Researcher: The binder covers a patch of strands and loops on a [Ribosomal protein bS18]-alanine N-acetyltransferase from unclassified Gemmatimonadota, where aromatic side chains lie among charged ones. It is an 83-residue minibinder that faces the target mainly with its second and third helices.

The target sequence, possibly a single domain: MSDDGHVTIRDATLADVDAIAAIERGTFSDPWSARSFRELVGRPDVVFEVAESPELPLGAIAGYAIVYLADADGDLANLATAAGTRRRGIGRLLLRHSLATARQRGAHLVFLEVRESNQAARALYESEGFTGVGRRARYYAHPVEDALILRKELV

The starting binder: SEVEAIDGMSYREKKELFYMMILYLKEKGSSEAAKELREESKEVLRKLREGVDDSSPEYKKLVDKAKSVFREFLKVAEEIEKQ

The two are predicted to dock like this:
């Protein structure tokens, strides 16, 4: 049987940075630069992973995830999927894999911020064991919006 | 000053700064002062992640602590770079 629907998660490389930056620009109103992503490749305190799908052109990625680590604690800083992706659930695969990698590297708690209005992302995070622990008023721009702060204990 | 710039940083920028400091101290710092500073930096980062209301007196004290820790980081980093 072919791997047509098989998504692979792997470490990001420098060759991925332009594709990652493109996904970031299409996803967020205040996107990180390509330089910012380049600086994260290979950092020992960062889980930086990409999703590949056989349905995409060679060299394209379906999404990426970034988790900063400081010993037992971490922050999921970015999780995004490509707009043209036909597969549902790639975000969940990236989330699960990146948290498993963080756990392997010693993390026990992971935090994130999410737009209050982002019901799909909130539903994903809550279904994966994240719970609300705080709020940052007017944290996001374009439009201005509160962030919810969620936390997950990794077991 | 670089320390006063913290007041203008977003919550995310403050966390990213402290992750960078913690990594730097782990990779470059071997003195007891650097080790202690790394632990202080982790404590600030932990409290930033706890979602303390950023309009509260508690958050203001946390930002003051962050500035104090970053001031010490700059001194320690300067000493490390001289070696």
């Amino acid at each position: 049987m072919s791997d047509d629907g098989h998504v692979t998660i792997r470490d990001a490389t420098l060759a991925d940075v332009d594709a990652i930056a493109a996904i970031e620009r299409g996803t967020f109103s205040d996107p990180w630069s390509a330089r910012s992503f380049r600086e994260l490749v290979g950092r020992p305190d960062v889980v930086f992973e990409v999703a590949e799908s056989p349905e995409l052109p060679l060299g394209a990625i379906a999404g990426y995830a970034i988790v900063y680590l400081a010993d037992a604690d971490g922050d999921l800083a970015n999780l995004a999927t490509a707009a043209g992706t036909r597969r549902r659930g790639i975000g969940r695969l990236l989330l699960r894999h990146s948290l498993a990698t963080a756990r392997q590297r010693g993390a026990h708690l992971v935090f994130l911020e999410v737009r209050e209005s982002n019901q799909a992302a909130r539903a994903l995070y809550e279904s994966e064991g994240f719970t609300g622990v705080g709020r940052r008023a007017r944290y996001y721009a374009h439009p201005v919006e509160d962030a919810l702060i969620l936390r997950k204990e990794l077991v | 000053s670089e320390v006063e710039a913290i007041d203008g940083m977003s919550y995310r920028e403050k966390k990213e700064l402290f992750y960078m400091m913690i990594l730097y101290l782990k990779e470059k710092g071997s003195s007891e002062a650097a080790k202690e500073l790394r632990e202080e930096s982790k404590e600030v980062l932990r409290k930033l992640r706890e979602g303390v209301d950023d309009s509260s007196p508690e958050y203001k004290k946390l930002v003051d602590k962050a500035k104090s820790v970053f001031r010490e980081f700059l001194k320690v980093a300067e000493e490390i770079e001289k070696q």

Modeller: Every structure and outcome here is computed, not measured. Each variant is compared with its parent, the best design up to that point.

Researcher: Binder E16, in helix 2, rests against target Y68. What would you expect E16A to do to binding?

Modeller: Probably weaken it. Alanine still reaches Y68, so the contacts offer no clear explanation. The starting design remains the parent.

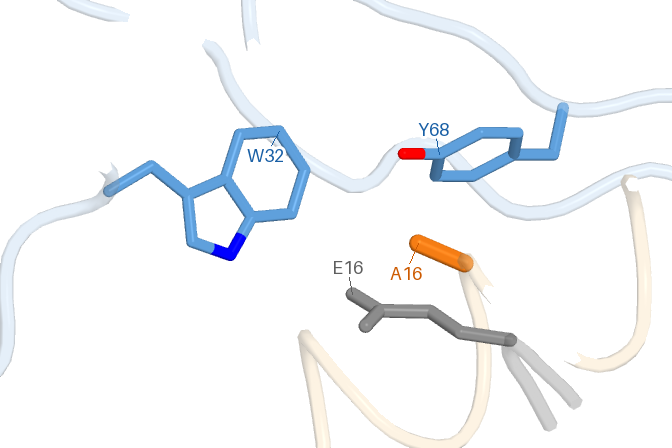
E16A beside target W32 and Y68, with the old side chain gray, the new one orange and target residues blue. Here and below, any dashes link polar atoms that lie close in one sampled model; the description keeps to bonds found in a majority of the models.

Researcher: Binder Y19, in helix 2, lies against target Y68, L69, A70 and D75, hydrogen-bonding to D75's side chain and backbone. Loop residue E50 grazes target V133. Is Y19N+E50S a better binder?

Modeller: No, it is predicted to be poorer. N19 keeps target Y68 and a hydrogen bond to D75 but loses L69 and A70, while S50 makes no lasting contact. Losing the ring is a plausible cause, though the swaps aren't separated.

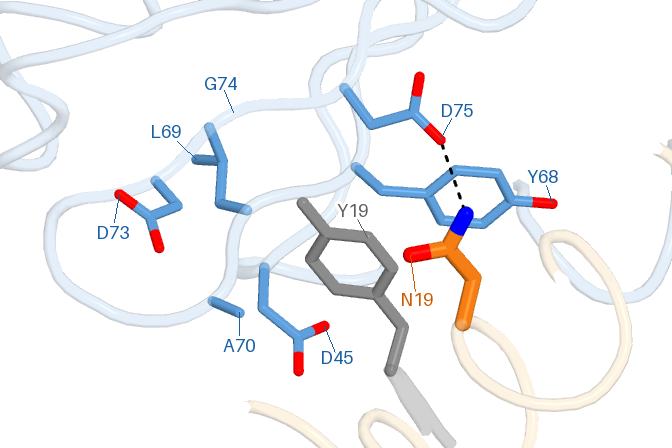
Y19N with target Y68, L69, A70 and D75.

Researcher: Besides Y19's contacts, binder K15 in helix 2 forms salt bridges with target D75 and E113, and K42 in helix 3 with target D71. Loop residue D53 has no stable partner. What happens with K15Q+Y19M+K42G+D53N?

Modeller: Predicted binding gets much weaker, and the binder has no reliable placement. Removing the ring and both positive charges may cost too much, but no single swap can be blamed.

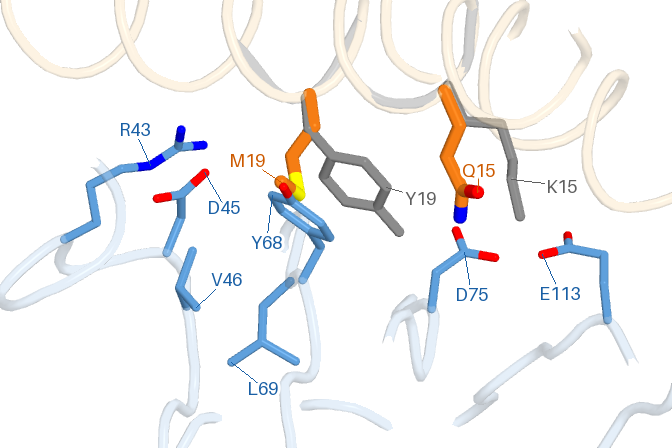
Y19M and K15Q laid onto the parent's pose, near target Y68, D75 and E113.

Researcher: In helix 2, binder R12 contacts target W32 and Y139 and hydrogen-bonds to N78, M20 brushes target R43, and L23 meets target D45. Binder E2 has no regular contact. Does E2P+R12Q+M20K+L23F make the association less stable?

Modeller: No, the modelled association becomes more stable, and this is the new parent. F23 covers target P44 as well as D45, Q12 and K20 touch the target only lightly, and P2 stays uninvolved. The broader phenylalanine may help, but the credit belongs to the set.

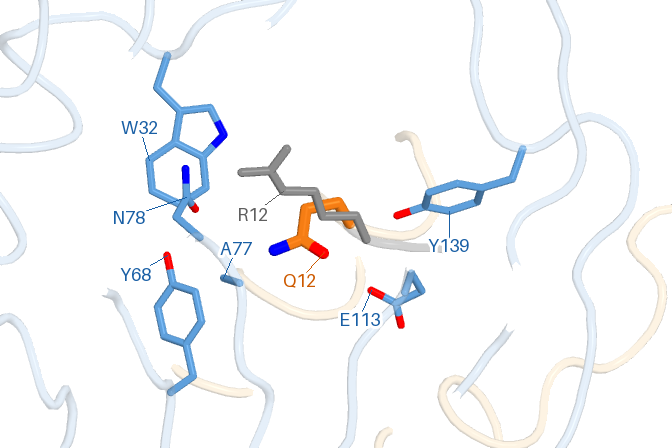
R12Q among target W32, Y68, A77, N78, E113 and Y139.

Researcher: Binder Y11, in helix 2, sits against target E113, R136 and Y139 and hydrogen-bonds to E113. What do you expect from Y11V?

Modeller: It probably strengthens binding, so it is carried forward. Valine gives up target E113 but keeps R136 and Y139, and binder E50 gains a backbone hydrogen bond to R136. A smaller side chain may let that binder loop settle closer.

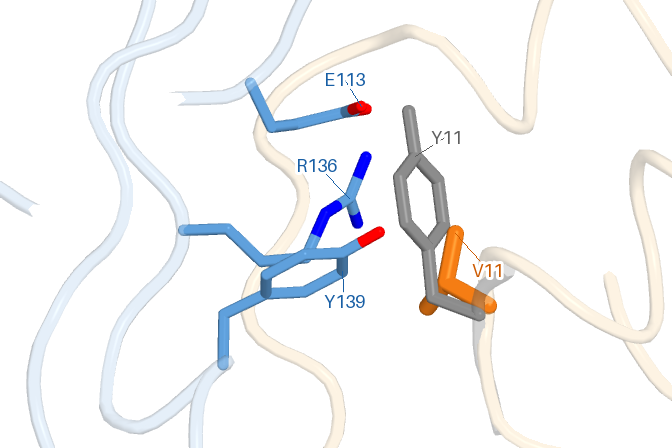
Y11V beside target E113, R136 and Y139.

Researcher: Binder Y19 still spans target Y68 to A70 and bonds to D75. Is Y19Q better than the parent?

Modeller: No, it is predicted to be far poorer, with no dependable binding arrangement. Since the swap comes alone, tyrosine evidently matters. Glutamine can hydrogen-bond, but presumably cannot replace a flat ring lying along the strand.

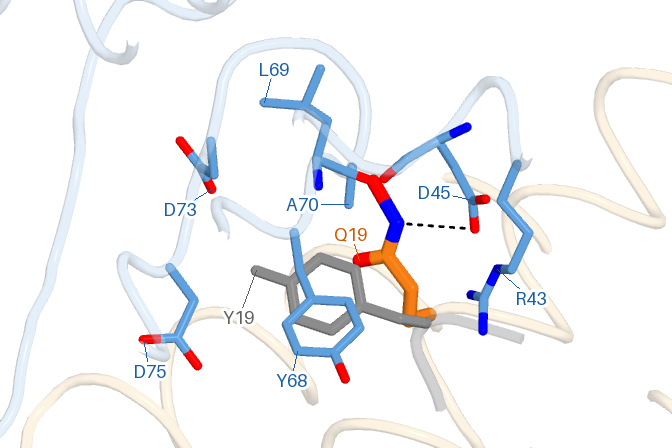
Y19Q near target Y68, L69, A70 and D75.

Researcher: What happens if Y19R+F23Y changes both that tyrosine and the binder ring covering target P44 and D45?

Modeller: Computed binding gets much weaker. Y23 keeps the same partners. R19 forms a salt bridge with target D75 and touches Y68, but loses L69 and A70. That suggests a complementary charge cannot make up for the ring's fit, although F23Y may contribute.

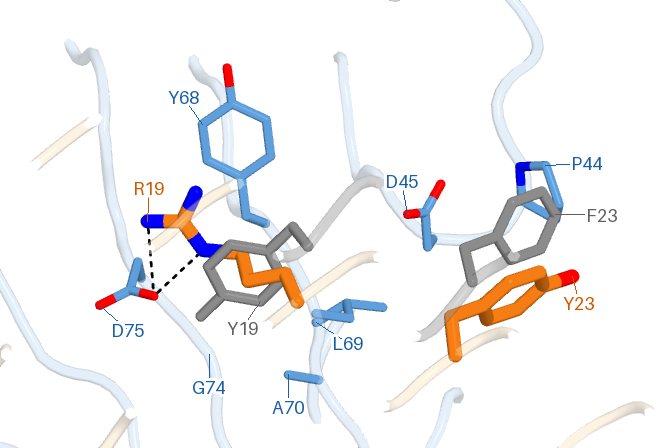
Y19R and F23Y with target P44, D45, Y68, L69, A70 and D75.

Researcher: Binder V11 nestles against target R136 and Y139. Does V11D destabilize the association?

Modeller: Yes, it is predicted to become less stable. Aspartate gains a salt bridge with target R136, yet binder L48 and E50 lose their backbone hydrogen bonds to that arginine. The new charge may draw R136 away from them.

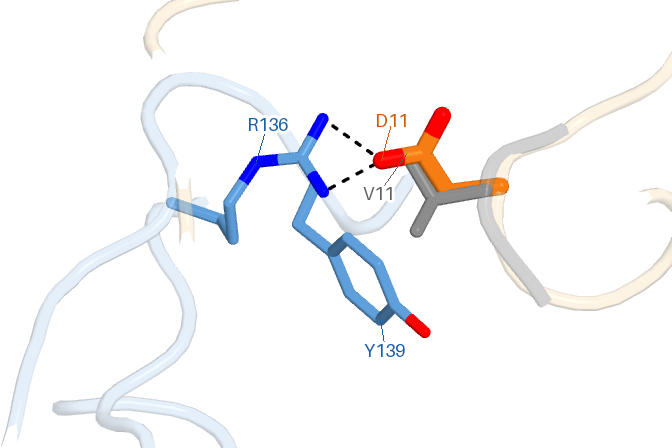
V11D beside target R136 and Y139.

Researcher: Binder S1 has no consistent contact, Y19 holds the target strand and D75, F23 covers target P44 and D45, and E50's backbone bonds to target R136. What would S1D+Y19Q+F23L+E50S do?

Modeller: Probably weaken binding greatly, and no trustworthy pose emerges. Y19Q did that by itself, so this says little about the other swaps.

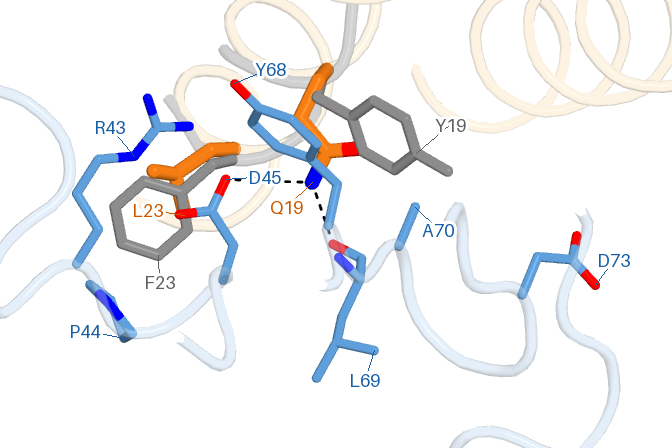
Y19Q and F23L near target P44, D45, Y68, L69 and A70.

Researcher: Binder L45, in helix 3, only skims target A70. Does L45P make a better binder?

Modeller: No, a poorer one in the predictions. Binder R46 gains a salt bridge with target D73, but R49 loses its bridge to target D75, and Y19 loses target L69 and the bond to D75's backbone. Proline cannot donate a helical hydrogen bond, so it may distort the helix and shift these side chains.

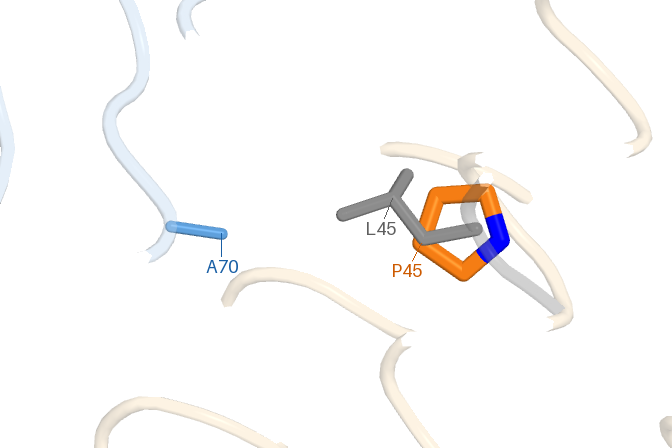
L45P beside target A70.

Researcher: In this parent, binder E16 touches target W32 and Y68, and loop residue V52 bonds through its backbone to target R136. What happens with E16A+V52I?

Modeller: Predicted binding improves, and both swaps enter the parent. A16 keeps only target Y68, and I52 keeps the backbone bond, which doesn't explain the gain. E16A alone hurt the starting design, so either V52I compensates or the intervening swaps change what suits position 16.

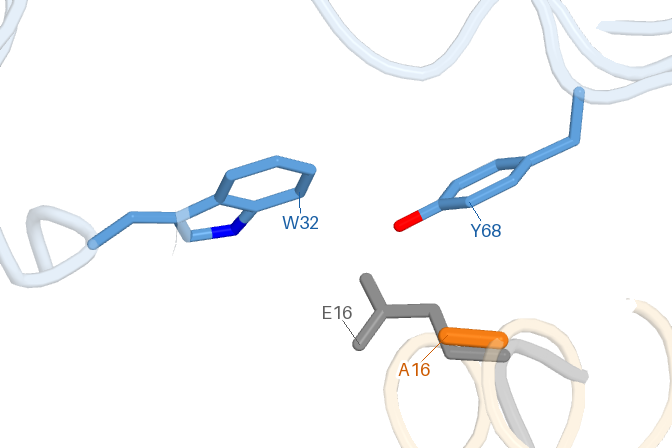
E16A beside target W32 and Y68.

Researcher: Back to binder V11, against target R136 and Y139. Does V11W make the association less stable?

Modeller: Yes, the modelled complex is less stable. Tryptophan touches the same residues, but binder E50 and I52 lose their backbone bonds to target R136, and binder D53 loses a salt bridge with target R138. As with tyrosine here, bulk seems to hold the loop away.

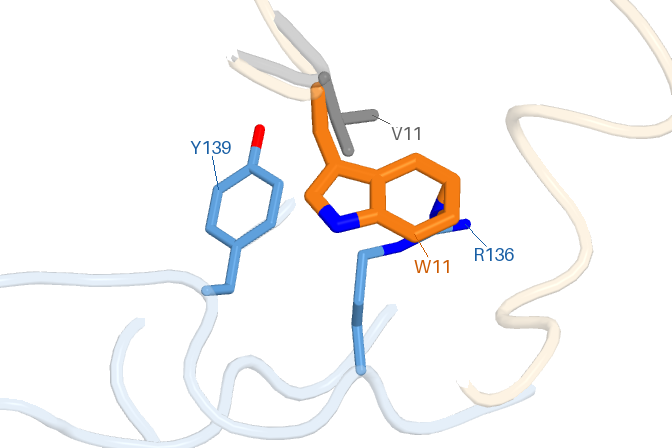
V11W beside target R136 and Y139.

Researcher: In helix 3, binder K42 pairs with target D71, while R49 bridges to target D73 and D75 and leans on F111. What do you expect of K42H+R49K?

Modeller: Probably much weaker binding. H42 trades its salt bridge for a hydrogen bond to target D71. K49 keeps target F111 and bonds to G74's backbone but pairs with neither aspartate, and binder Y19 loses its bond to D75's side chain. Arginine's broad charged tip may span the aspartates as lysine cannot, though either swap could be responsible.

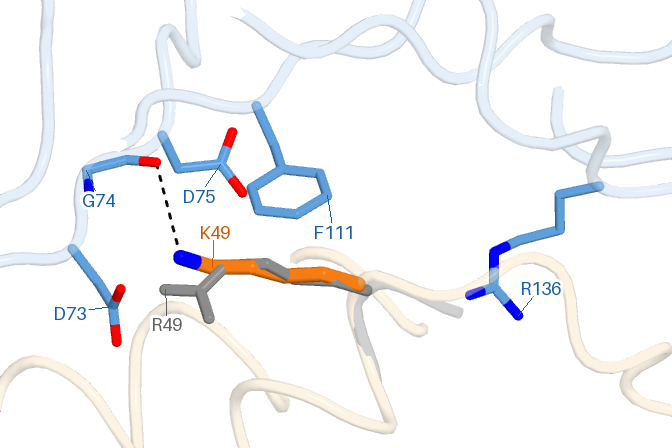
R49K with target D73, G74, D75 and F111.

Researcher: Binder Q12 now touches target W32 and bonds to A77's backbone, and Y19 lies along the target strand, bonded to D75. Is Q12N+Y19F the better binder?

Modeller: No, it is predicted to be far poorer. N12 bonds to target Y139 instead. F19 retains most of the packing but, lacking a hydroxyl, makes no hydrogen bond to D75. The ring alone may be insufficient, though Q12N could share the blame.

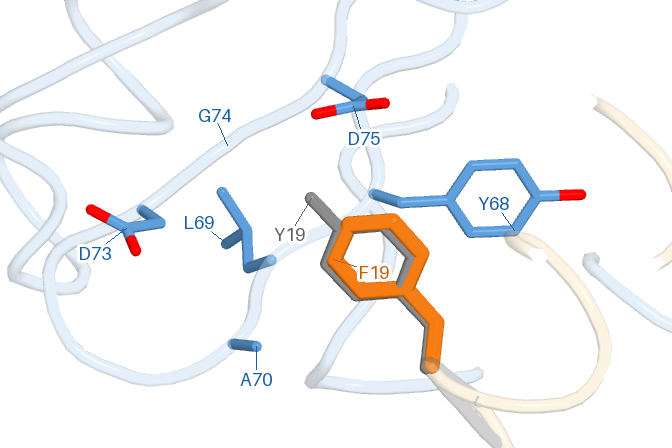
Y19F with target Y68, L69, A70 and D75.

Researcher: Binder K15 pairs with target D75 and E113. What happens with K15R?

Modeller: Nothing really. Predicted binding is roughly unchanged, and the parent keeps lysine. Arginine preserves the salt bridges but comes close to the target's positive R136, which may offset any benefit.

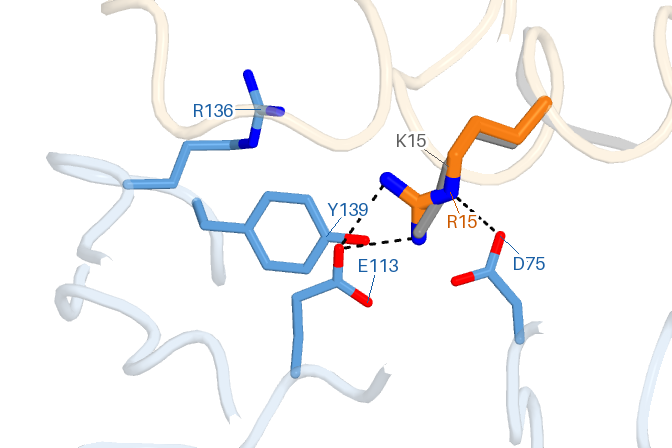
K15R among target D75, E113, R136 and Y139.

Researcher: Binder R49 links target D73 and D75 while resting on F111. Does R49Y make the association less stable?

Modeller: Yes, much less stable in the predictions. Tyrosine touches target D75 and F111, but the salt bridges vanish, along with binder Y19's hydrogen bonds to D75 and E50's to target R136. Arginine appears to support the neighbouring bonds as well as its own.

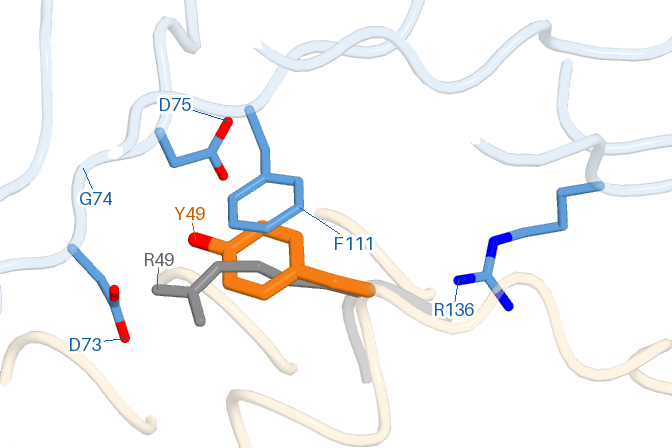
R49Y with target D73, D75, F111 and R136.

Researcher: Binder K20 lies against target R43, and R38, in helix 3, forms a salt bridge with target D71. What would K20Y+R38F do?

Modeller: Probably weaken binding greatly. Y20 only brushes target R43 and D45, and F38 touches D71 without pairing with its charge. Binder K26 picks up a bridge to D71, but Y19 and R49 lose bonds to target D75's side chain. Disturbing this acidic stretch may be the cost, though neither swap is isolated.

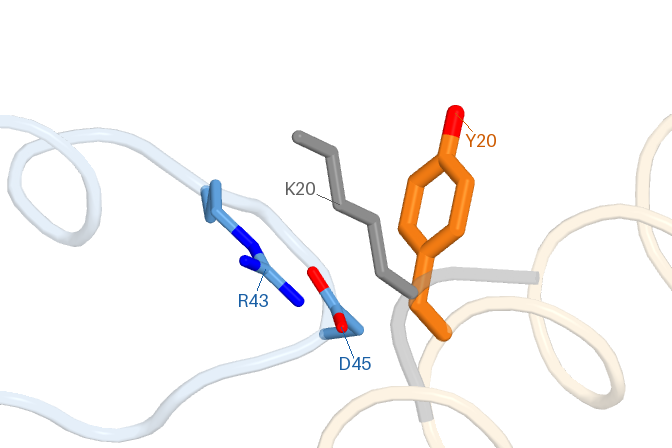
K20Y beside target R43 and D45.

Researcher: Which design is best overall?

Modeller: The one carrying E2P+Y11V+R12Q+E16A+M20K+L23F+V52I. It is predicted to bind far better than the start, with a confidently modelled interface.

Its sequence: SPVEAIDGMSVQEKKALFYKMIFYLKEKGSSEAAKELREESKEVLRKLREGIDDSSPEYKKLVDKAKSVFREFLKVAEEIEKQ

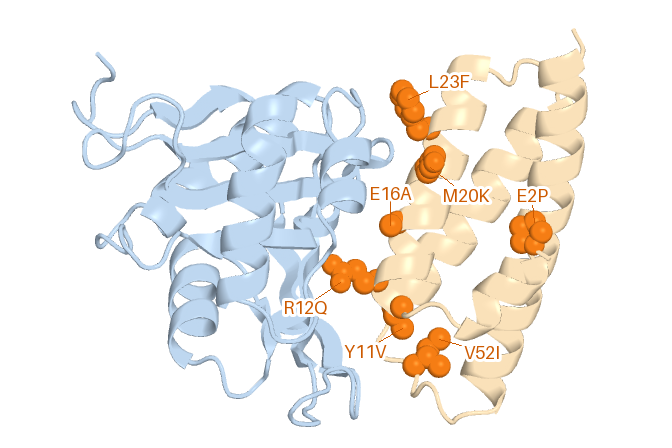
The final complex, with the target pale blue, the binder pale orange and side chains that differ from the start as orange spheres.

Researcher: What does this target want from a binder?

Modeller: The predictions favor tyrosine at binder position 19, its ring along target Y68 to A70 and its hydroxyl bonded to D75. Around it they favor positive charges facing the target's acids: arginine at 49 for D73 and D75, lysine or arginine at 15 for D75 and E113, and, less certainly, R38 and K42 for D71.

At binder position 11 they favor a small nonpolar side chain, apparently leaving room for the backbone around 48 to 52 to bond to target R136. Binder Q12, A16, K20, F23 and I52 belong to improved variants, but their individual worth is unresolved.

The predictions argue against replacing Y19 or R49, putting bulk or negative charge at 11, or placing proline at 45 in helix 3. A new salt bridge does not appear to pay when it costs the packing and hydrogen bonds already there.